Side-chain replacements in an antibody Fv modelled against a VRR-NUC domain protein

The target was a VRR-NUC domain-containing protein from Paracoccaceae.

Target sequence: MVTSDFKLTSTLEATVEDTVIAWAENNGWVHRFMSYRGRRGCPDSFFFGFGVIVMIEFKKPKKGLDRLQIEEHRRLEDAGLRPWVVSKAETGIEILRRMMK

Starting Fv, with VH and VL each numbered sequentially: VH: EVQLVESGGGLVQPGGSLRLSCAASGYNFNSYFINWVRQAPGKGLEWVGDIYPNEDFINYNQNFKDRFTISRDKSKNTAYLQMNSLRAEDTAVYYCARQRFGPSAYAYLDYWGQGTLVTVSS VL: DIQMTQSPSSLSASVGDRVTITCRASESIDEYDDAYFNWFQQKPGKAPKLLIYSEDELASGVPSRFSGSGSGTDFTLTISSLQPEDFATYYCHQTSVFYSAFGQGTKVEIK

A model of the two together, with the target as the first chain:
Amino acid sequence: MVTSDFKLTSTLEATVEDTVIAWAENNGWVHRFMSYRGRRGCPDSFFFGFGVIVMIEFKKPKKGLDRLQIEEHRRLEDAGLRPWVVSKAETGIEILRRMMK
Amino acid sequence: EVQLVESGGGLVQPGGSLRLSCAASGYNFNSYFINWVRQAPGKGLEWVGDIYPNEDFINYNQNFKDRFTISRDKSKNTAYLQMNSLRAEDTAVYYCARQRFGPSAYAYLDYWGQGTLVTVSS
Amino acid sequence: DIQMTQSPSSLSASVGDRVTITCRASESIDEYDDAYFNWFQQKPGKAPKLLIYSEDELASGVPSRFSGSGSGTDFTLTISSLQPEDFATYYCHQTSVFYSAFGQGTKVEIK
Repeated sequence: MVTSDFKLTSTLEATVEDTVIAWAENNGWVHRFMSYRGRRGCPDSFFFGFGVIVMIEFKKPKKGLDRLQIEEHRRLEDAGLRPWVVSKAETGIEILRRMMK
Repeated sequence: EVQLVESGGGLVQPGGSLRLSCAASGYNFNSYFINWVRQAPGKGLEWVGDIYPNEDFINYNQNFKDRFTISRDKSKNTAYLQMNSLRAEDTAVYYCARQRFGPSAYAYLDYWGQGTLVTVSS
Repeated sequence: DIQMTQSPSSLSASVGDRVTITCRASESIDEYDDAYFNWFQQKPGKAPKLLIYSEDELASGVPSRFSGSGSGTDFTLTISSLQPEDFATYYCHQTSVFYSAFGQGTKVEIK
């Protein structure tokens, strides 16, 4: 089994972010780094595909977000959107895989 | 005030089917996970699965995924647990519970319904 | 999948006693992305109630005699001075983006 399962760990020096983006773009997602005009706290990465938008912040869970990010995540969650916080490539990939339906 | 109300429980024969409902109110239904947790008489809590209604993101306890299906109707602020091929060991009180979204990625079950009893017996 | 084992399964105690309940996970919480550890209290005929979230944070309205601690695979719930309303069953809980699991429960009874 030399396929996608094994290759993720073989790029051990690549960032979690780069690994997830590469996988996503090879699997039908459009990735964009995003920022707000004149406002801080935007989730860094947006993935478009399969009729959905998935927002991912690549940070340590619990301790990786600054105060402005935490407040913006709360506002987005109150609006019905869940930005994901991901610190491992496998997690980000599995979230995206689940959203492909 | 957040409220979750389960319904649809009752007596059913082995091999039968039953659909449970979890009606939510007092908060934005689409932005919180709804979990199904069951408890057999005299036994502990067992997680059945969950759903994030806004994106139809669903997870199952492996023990149930071939017989149970979780779904939702966003217009009714309601989650469902469809149970098929029921067995005596599925006899339990079934709870739904909301998974709290704190500042960012926190995940814990802060509000629970009262539970609905499912009895599987000949 | 994560197995959660509580110890003891039951205990008898008197009002005023210090009670300690432990929970052991089959794998370290530090090996999981977005994993959280919680404690619940359940009284007969009632739904569970959140006591401790994120390992050591008190839930709203929970008395300060309850405390949580631990990391990795080993977690502890402590009741510093048991009160009459604390006789109940306690569950540890671990959850992540993809799964949730409860311990088997610890029943705290009047001695």

All structures, and every verdict on whether a change strengthened, weakened or preserved binding, came from computation rather than measurement.

The first trial made F57V in VH CDR-H2, where Phe57 lay against target Trp84 and Arg98. The replacement was predicted to hurt binding, and the starting Fv remained the working design. The variant could not be placed reliably on the target. Valine was probably too short to cover the indole and arginine side chain.

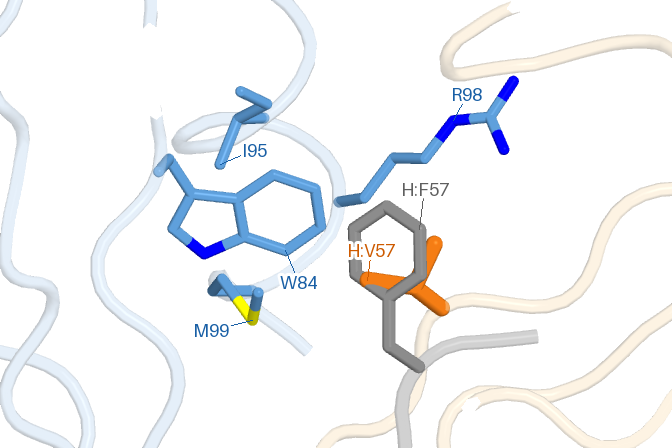
VH F57V near target Trp84 and Arg98, with the old side chain gray, the new one orange and target residues blue. Throughout, dashed lines are the polar contacts of just the one model drawn; a bond that most other predictions lack is treated as absent in the text.

The second trial combined VH S31Q, VH G102Y and VL E31Q. VH Ser31 had hydrogen-bonded to the backbone of target Glu77, VH Gly102 had grazed that residue, and the VL Glu31 backbone had bonded to target Lys88. The modelled complex seemed more loosely bound, and the set was dropped. Its geometry was uncertain, and no single replacement could be blamed.

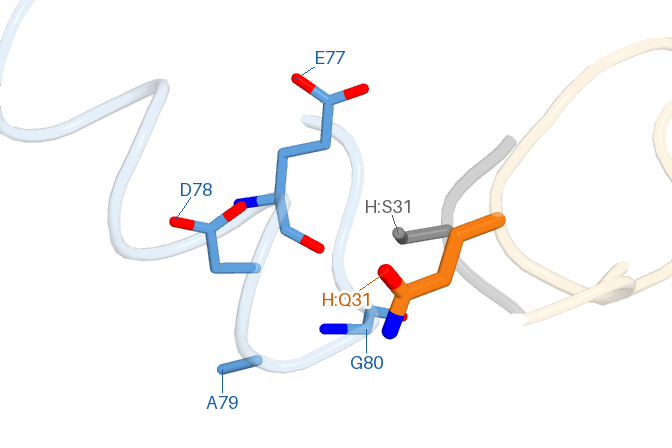
VH S31Q with target Glu77, Asp78 and Gly80.

The third trial made VH F57S, again at the ring resting on target Trp84 and Arg98. It appeared strongly unfavorable to predicted binding and was discarded. No dependable arrangement emerged, but a small polar residue would presumably have left this surface poorly covered.

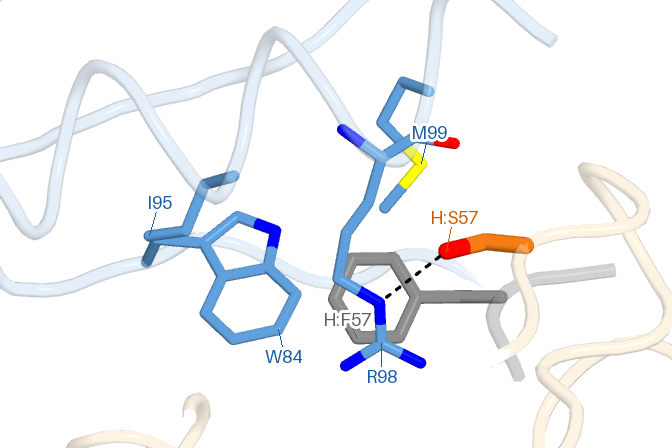
VH F57S with target Trp84, Ile95 and Arg98.

The fourth trial exchanged the same ring for an amide through VH F57N. Predicted affinity fell sharply, so phenylalanine stayed. The binding mode was again unresolved. Both polar residues had fared worse than valine, suggesting that nonpolar character mattered along with size.

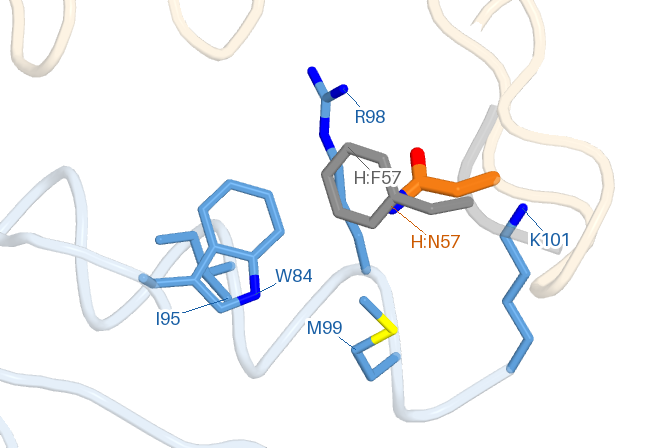
VH F57N with target Trp84, Ile95 and Arg98.

The fifth trial made F101Q in VH CDR-H3, where Phe101 packed against target Arg82. The replacement helped computed binding and entered the working design. Gln101 hydrogen-bonded to Arg82 and the Fv shifted, bringing VH Asn28, Ser31 and Tyr52 against target Asp78, Glu77 and Trp84, respectively, while CDR-L1 lost bonds to target Ser87 and Lys88. A flexible amide may have suited this polar spot better than a ring, although the repositioning could also have contributed.

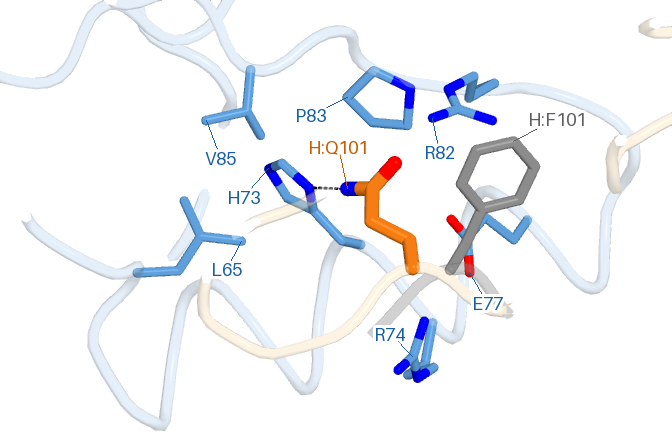
VH F101Q with target Glu77 and Arg82, the old binder laid onto the new pose.

The sixth trial made VH F57L. In the working design, Phe57 touched target Trp84, Ile95 and Arg98. The modelled complex seemed just as tightly bound, and phenylalanine was retained. Leu57 kept only the Arg98 contact, while VL Asp33 and Asp34 gained interactions with target Lys88. Alongside the valine, serine and asparagine results, this suggested that the position needed nonpolar bulk, though not necessarily a ring.

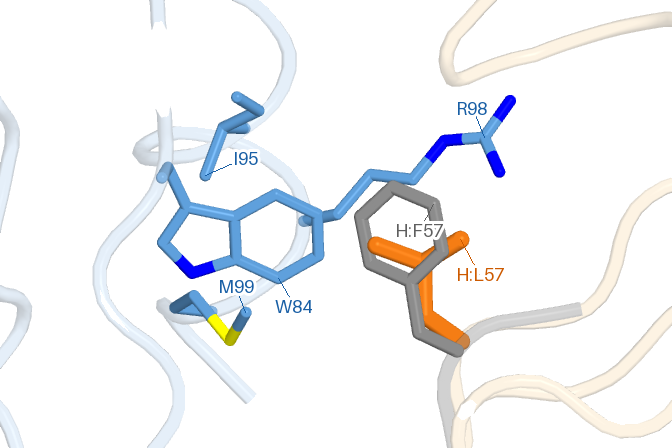
VH F57L with target Trp84, Ile95 and Arg98.

The seventh trial made D34Q in VL CDR-L1. Asp34 had packed against target Val86 and Ser87 and hydrogen-bonded to the serine's backbone and side chain. The replacement appeared inconsequential for predicted binding and was not adopted. Gln34 lay against target Val85, and VH Pro103 lost a backbone bond to target Leu65. Neighboring VL Asp33 took over the Ser87 bonds, which probably cushioned the change.

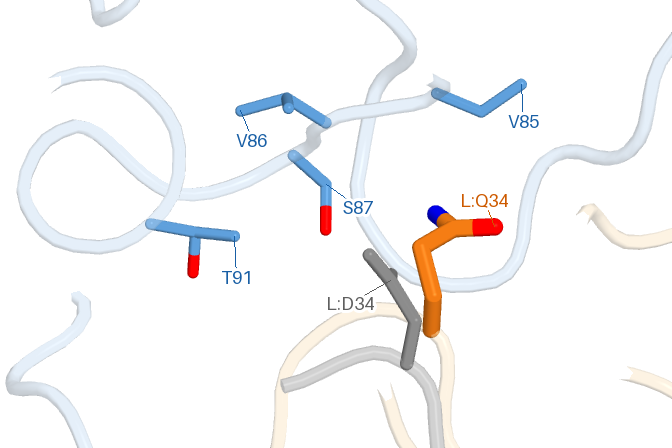
VL D34Q with target Val85, Val86 and Ser87.

The eighth trial made Y52F in VH CDR-H2. Tyr52 had hydrogen-bonded to the backbone of target Arg82 and packed against Arg82 and Trp84. Affinity was expected to decrease, and tyrosine stayed. Phe52 retained only the packing on Arg82. Since the two residues differ by just a hydroxyl, that group probably both supplied the bond and helped orient the ring.

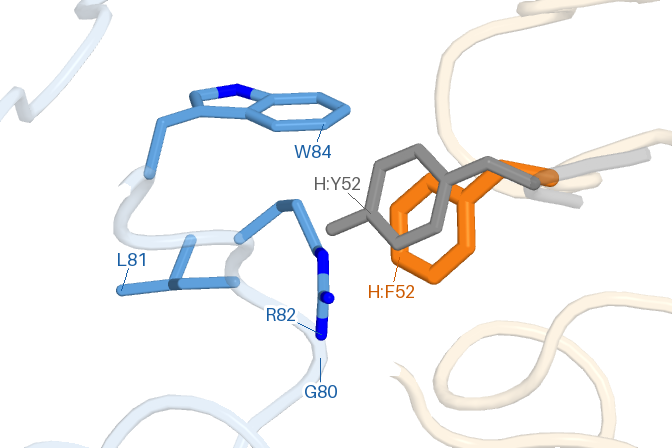
VH Y52F with target Arg82 and Trp84.

The ninth trial combined VH Y52D, VH Y108I and VL F98L. VH Tyr52 made the contacts just described, VH Tyr108 had no lasting contact with the target, and VL Phe98 in CDR-L3 rested on target Thr91, Glu94 and Arg98. Together they hurt predicted binding badly and were rejected. Neither new VH residue engaged the target, VL Leu98 reached only Glu94, and the Fv moved. VH Arg100 gained salt bridges to target Glu77 and Asp78, but these apparently could not offset the lost packing. Individual contributions could not be separated.

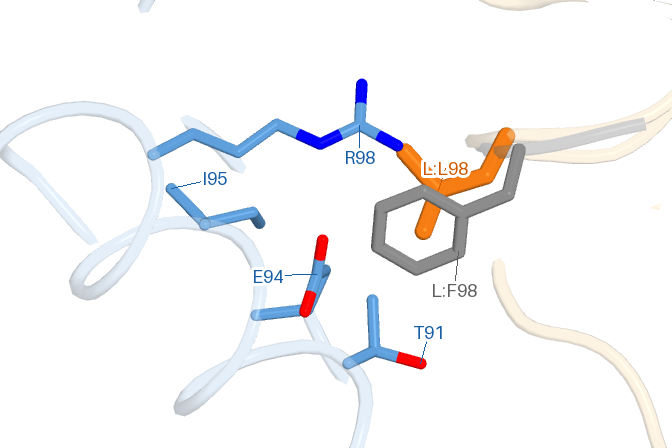
VL F98L with target Thr91, Glu94, Ile95 and Arg98.

The tenth trial combined VH E55L, VH S104D and VL D33Y. VH Glu55 had packed on target Met99, VH Ser104 had brushed target Gly64, and VL Asp33 had only skimmed target Lys88 and Thr91. The modelled complex seemed more tightly bound, and all three joined the working design. VH Leu55 lay on Met99, VH Asp104 on Gly64, and VL Tyr33 along the target helix at Glu90, Thr91 and Glu94. VL Asp34 also gained bonds to Lys88 and Thr91. Leucine plausibly suited a methionine neighbor, and tyrosine offered an acidic helix a broad, uncharged face, but the credit belonged to the set.

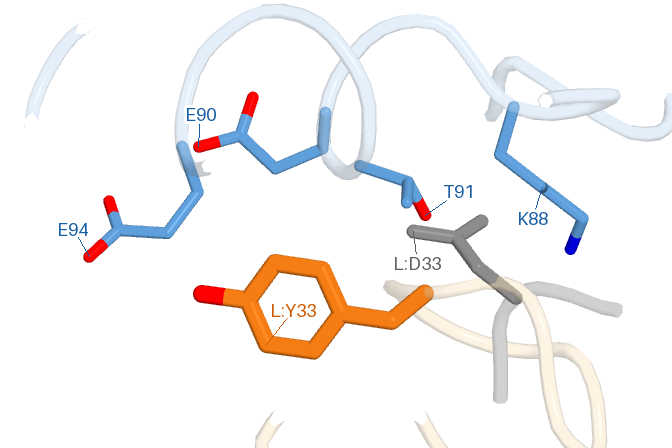
VL D33Y with target Lys88, Glu90, Thr91 and Glu94.

The eleventh trial made VL F98N, at the ring then covering target Thr91, Glu94 and Ile95. It appeared highly unfavorable to computed binding and was set aside. The model gave no trustworthy placement. A small amide probably could not substitute for a broad nonpolar contact with the helix.

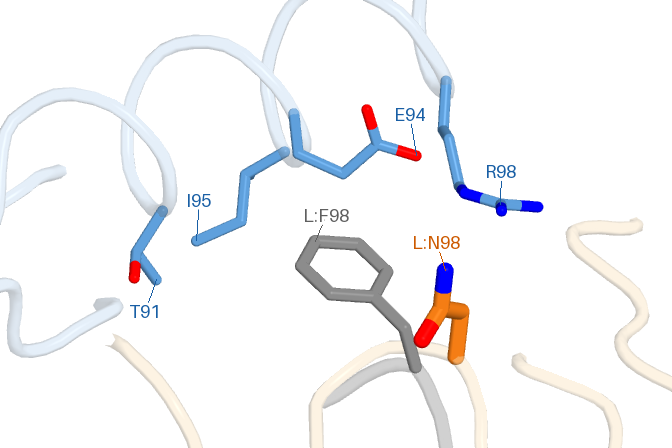
VL F98N with target Thr91, Glu94 and Ile95.

The twelfth trial combined VH N59L, VH G102E and VL V97I. VH Asn59 had hydrogen-bonded to target Arg98, VH Gly102 had lightly touched target Arg74, and VL Val97 had packed on target Trp84. Predicted affinity dropped steeply, and none was kept. VH Leu59 merely packed on Arg98, VH Glu102 formed a salt bridge with Arg74, and VL Ile97 reached target Ile95 as well as Trp84. Meanwhile CDR-H1 lost packing on target Glu77, Asp78 and Gly80. The lost hydrogen bond or a less pliable CDR-H3 may have outweighed the local gains.

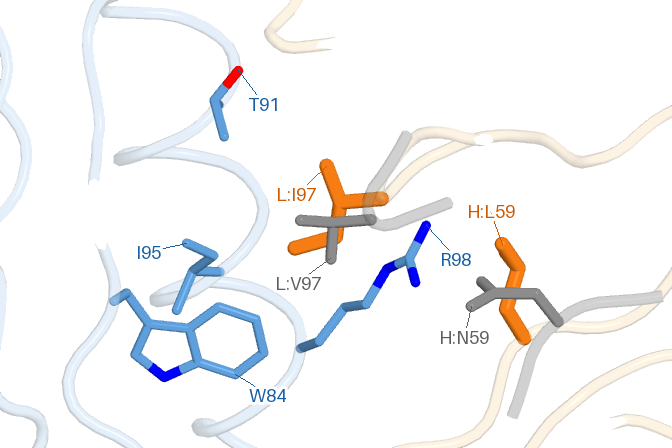
VL V97I and VH N59L with target Trp84, Ile95 and Arg98.

The thirteenth trial made E55L in VL CDR-L2, where Glu55 formed a salt bridge with target Lys62. The replacement was computed to hurt binding severely, so glutamate remained. VL Leu55 found no stable partner, and CDR-L1 lost contacts with target Lys88, Glu90 and Glu94. The charge pair probably helped hold the wider VL surface in position.

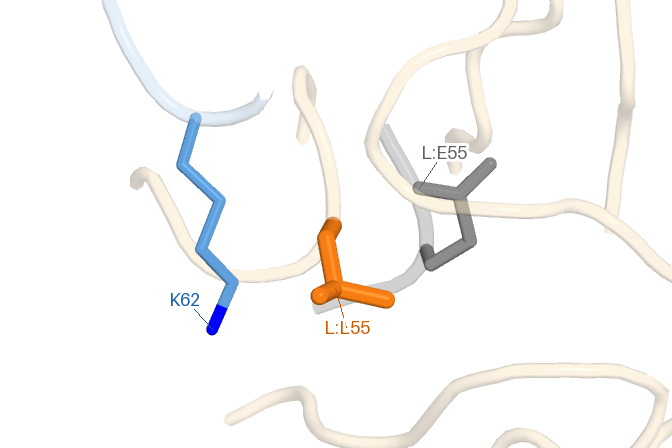
VL E55L with target Lys62.

The fourteenth trial made S31V in VH CDR-H1. Ser31 had bonded to the backbone of target Glu77 and packed against Glu77 and Gly80. The complex seemed more tightly bound in the model, and valine entered the working design. Val31 kept the Glu77 packing without the bond. VH Tyr52 and Asn54 gained hydrogen bonds to Glu77, VH Tyr32 lost touch with it, and VH Asn28 switched from the backbone of target Asp78 to its side chain. A compact nonpolar residue may have let its neighbors find better polar pairings.

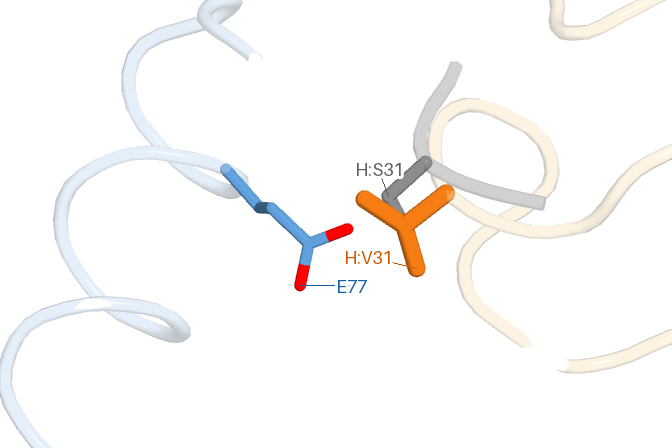
VH S31V with target Glu77, the old binder laid onto the new pose.

The fifteenth trial made VH Y32H, at a CDR-H1 tyrosine that now had no persistent target contact. The replacement appeared very unfavorable to predicted binding and was not kept. His32 also stayed clear of the target. VH Asn54 moved its bond from target Glu77 to Gly80, and VH Gln101 lost a backbone bond to target Arg82. Direct contacts did not explain so large an effect; the tyrosine may have supported nearby loops.

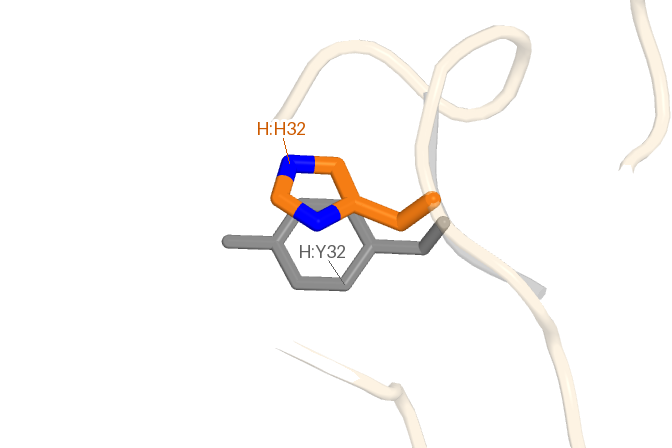
VH Y32H, with no target residue near enough to be drawn.

The sixteenth trial made A105G in VH CDR-H3, where Ala105 did not consistently touch the target. Affinity was expected to decrease, and alanine stayed. Gly105 grazed target Val85. Despite some gains at target Gly80, Arg82 and Trp84, VH Asn28, Tyr52 and Asn54 lost their bonds to target Asp78 and Glu77. Glycine may have loosened the loop.

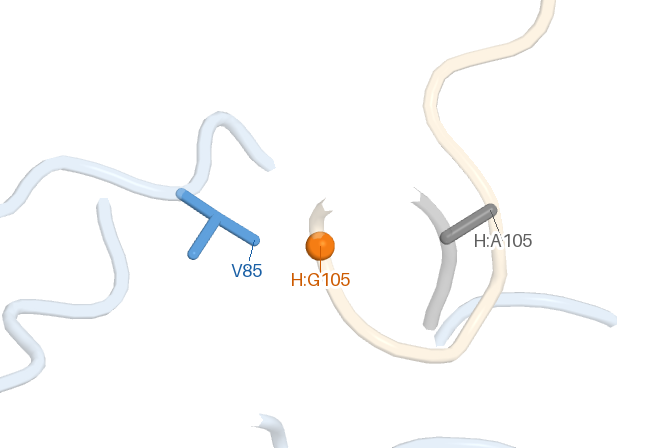
VH A105G with target Val85, the old binder laid onto the new pose.

The seventeenth trial made F33Q in VH CDR-H1, at another ring without a regular partner on the target. It hurt computed binding greatly and was discarded. Gln33 made no lasting contact either. Some packing was gained at target Arg82 and Trp84, but VH Tyr52, Asn54 and Arg100 all lost their links to target Glu77. The phenylalanine had probably braced these residues indirectly.

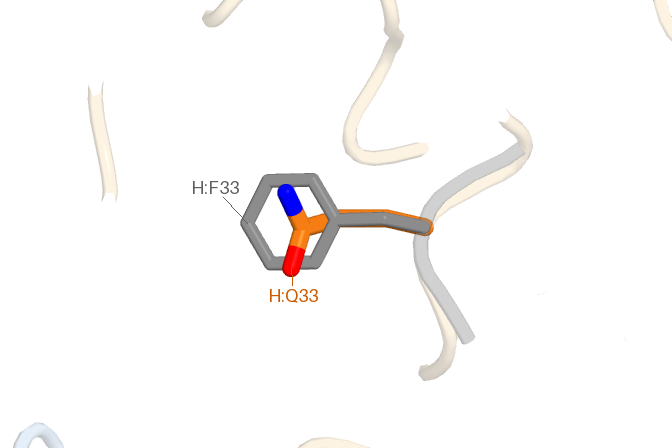
VH F33Q, with no target residue near enough to be drawn.

The eighteenth trial made R100Y in VH CDR-H3. Arg100 formed a salt bridge with target Glu77 while lying near the like charge of target Arg74. The modelled complex seemed more loosely bound, and arginine was retained. Tyr100 did not settle against the target. The salt bridge was apparently worth more than any repulsion it brought.

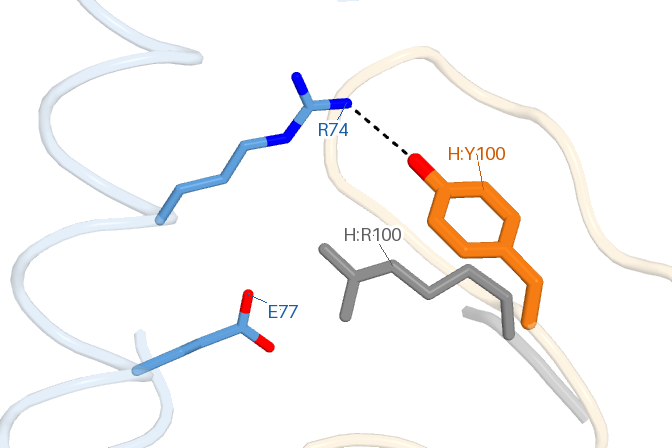
VH R100Y with target Arg74 and Glu77.

The best design overall carried VH S31V, E55L, F101Q and S104D together with VL D33Y. It was predicted to bind far better than the starting Fv, and its interface was modelled with confidence.

Final sequences: VH: EVQLVESGGGLVQPGGSLRLSCAASGYNFNVYFINWVRQAPGKGLEWVGDIYPNLDFINYNQNFKDRFTISRDKSKNTAYLQMNSLRAEDTAVYYCARQRQGPDAYAYLDYWGQGTLVTVSS VL: DIQMTQSPSSLSASVGDRVTITCRASESIDEYYDAYFNWFQQKPGKAPKLLIYSEDELASGVPSRFSGSGSGTDFTLTISSLQPEDFATYYCHQTSVFYSAFGQGTKVEIK

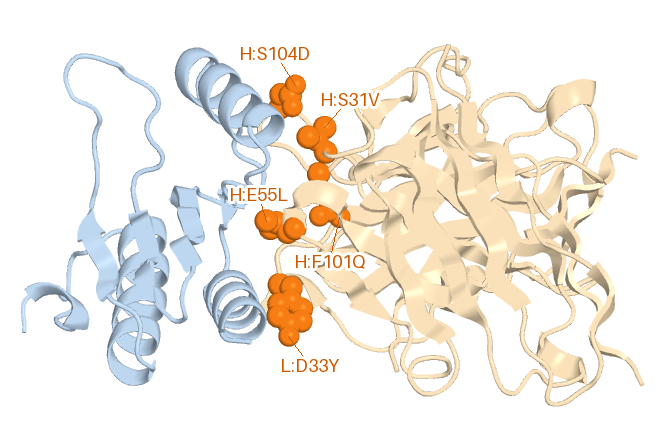
The whole final complex, with the target pale blue, the binder pale orange and side chains that differ from the start as orange spheres.

Against this target, the predictions favored nonpolar cover for the strand at Trp84 and the helix running from Glu90 to Arg98. VH position 57 needed a large hydrophobic residue, with phenylalanine and leucine comparable, and VL position 98 did best as phenylalanine. VL Val97 and Tyr33 and VH Leu55 extended this cover, the leucine finally resting on target Arg82 and Trp84, though none of the three was tested alone.

The predictions also favored complementary charges, with VL Glu55 facing target Lys62 and VH Arg100 facing target Glu77. VH Asp104 ended up paired with target Arg74, but its separate value was unknown. Around target Glu77 to Arg82, the preferred VH residues were valine at 31, tyrosine with its hydroxyl at 52, and glutamine at 101. Further hydrogen bonds ran from VH Asn59 to target Arg98 and from VL Asp34 to target Ser87, Lys88 and Thr91.

The models argued against small or polar residues at VH 57 and VL 98, and against giving up the salt bridges to Lys62 and Glu77. They also disfavored the replacements tried at VH Tyr32, Phe33 and Ala105, which had no stable target contact in the final model yet appeared to keep the binding loops in shape.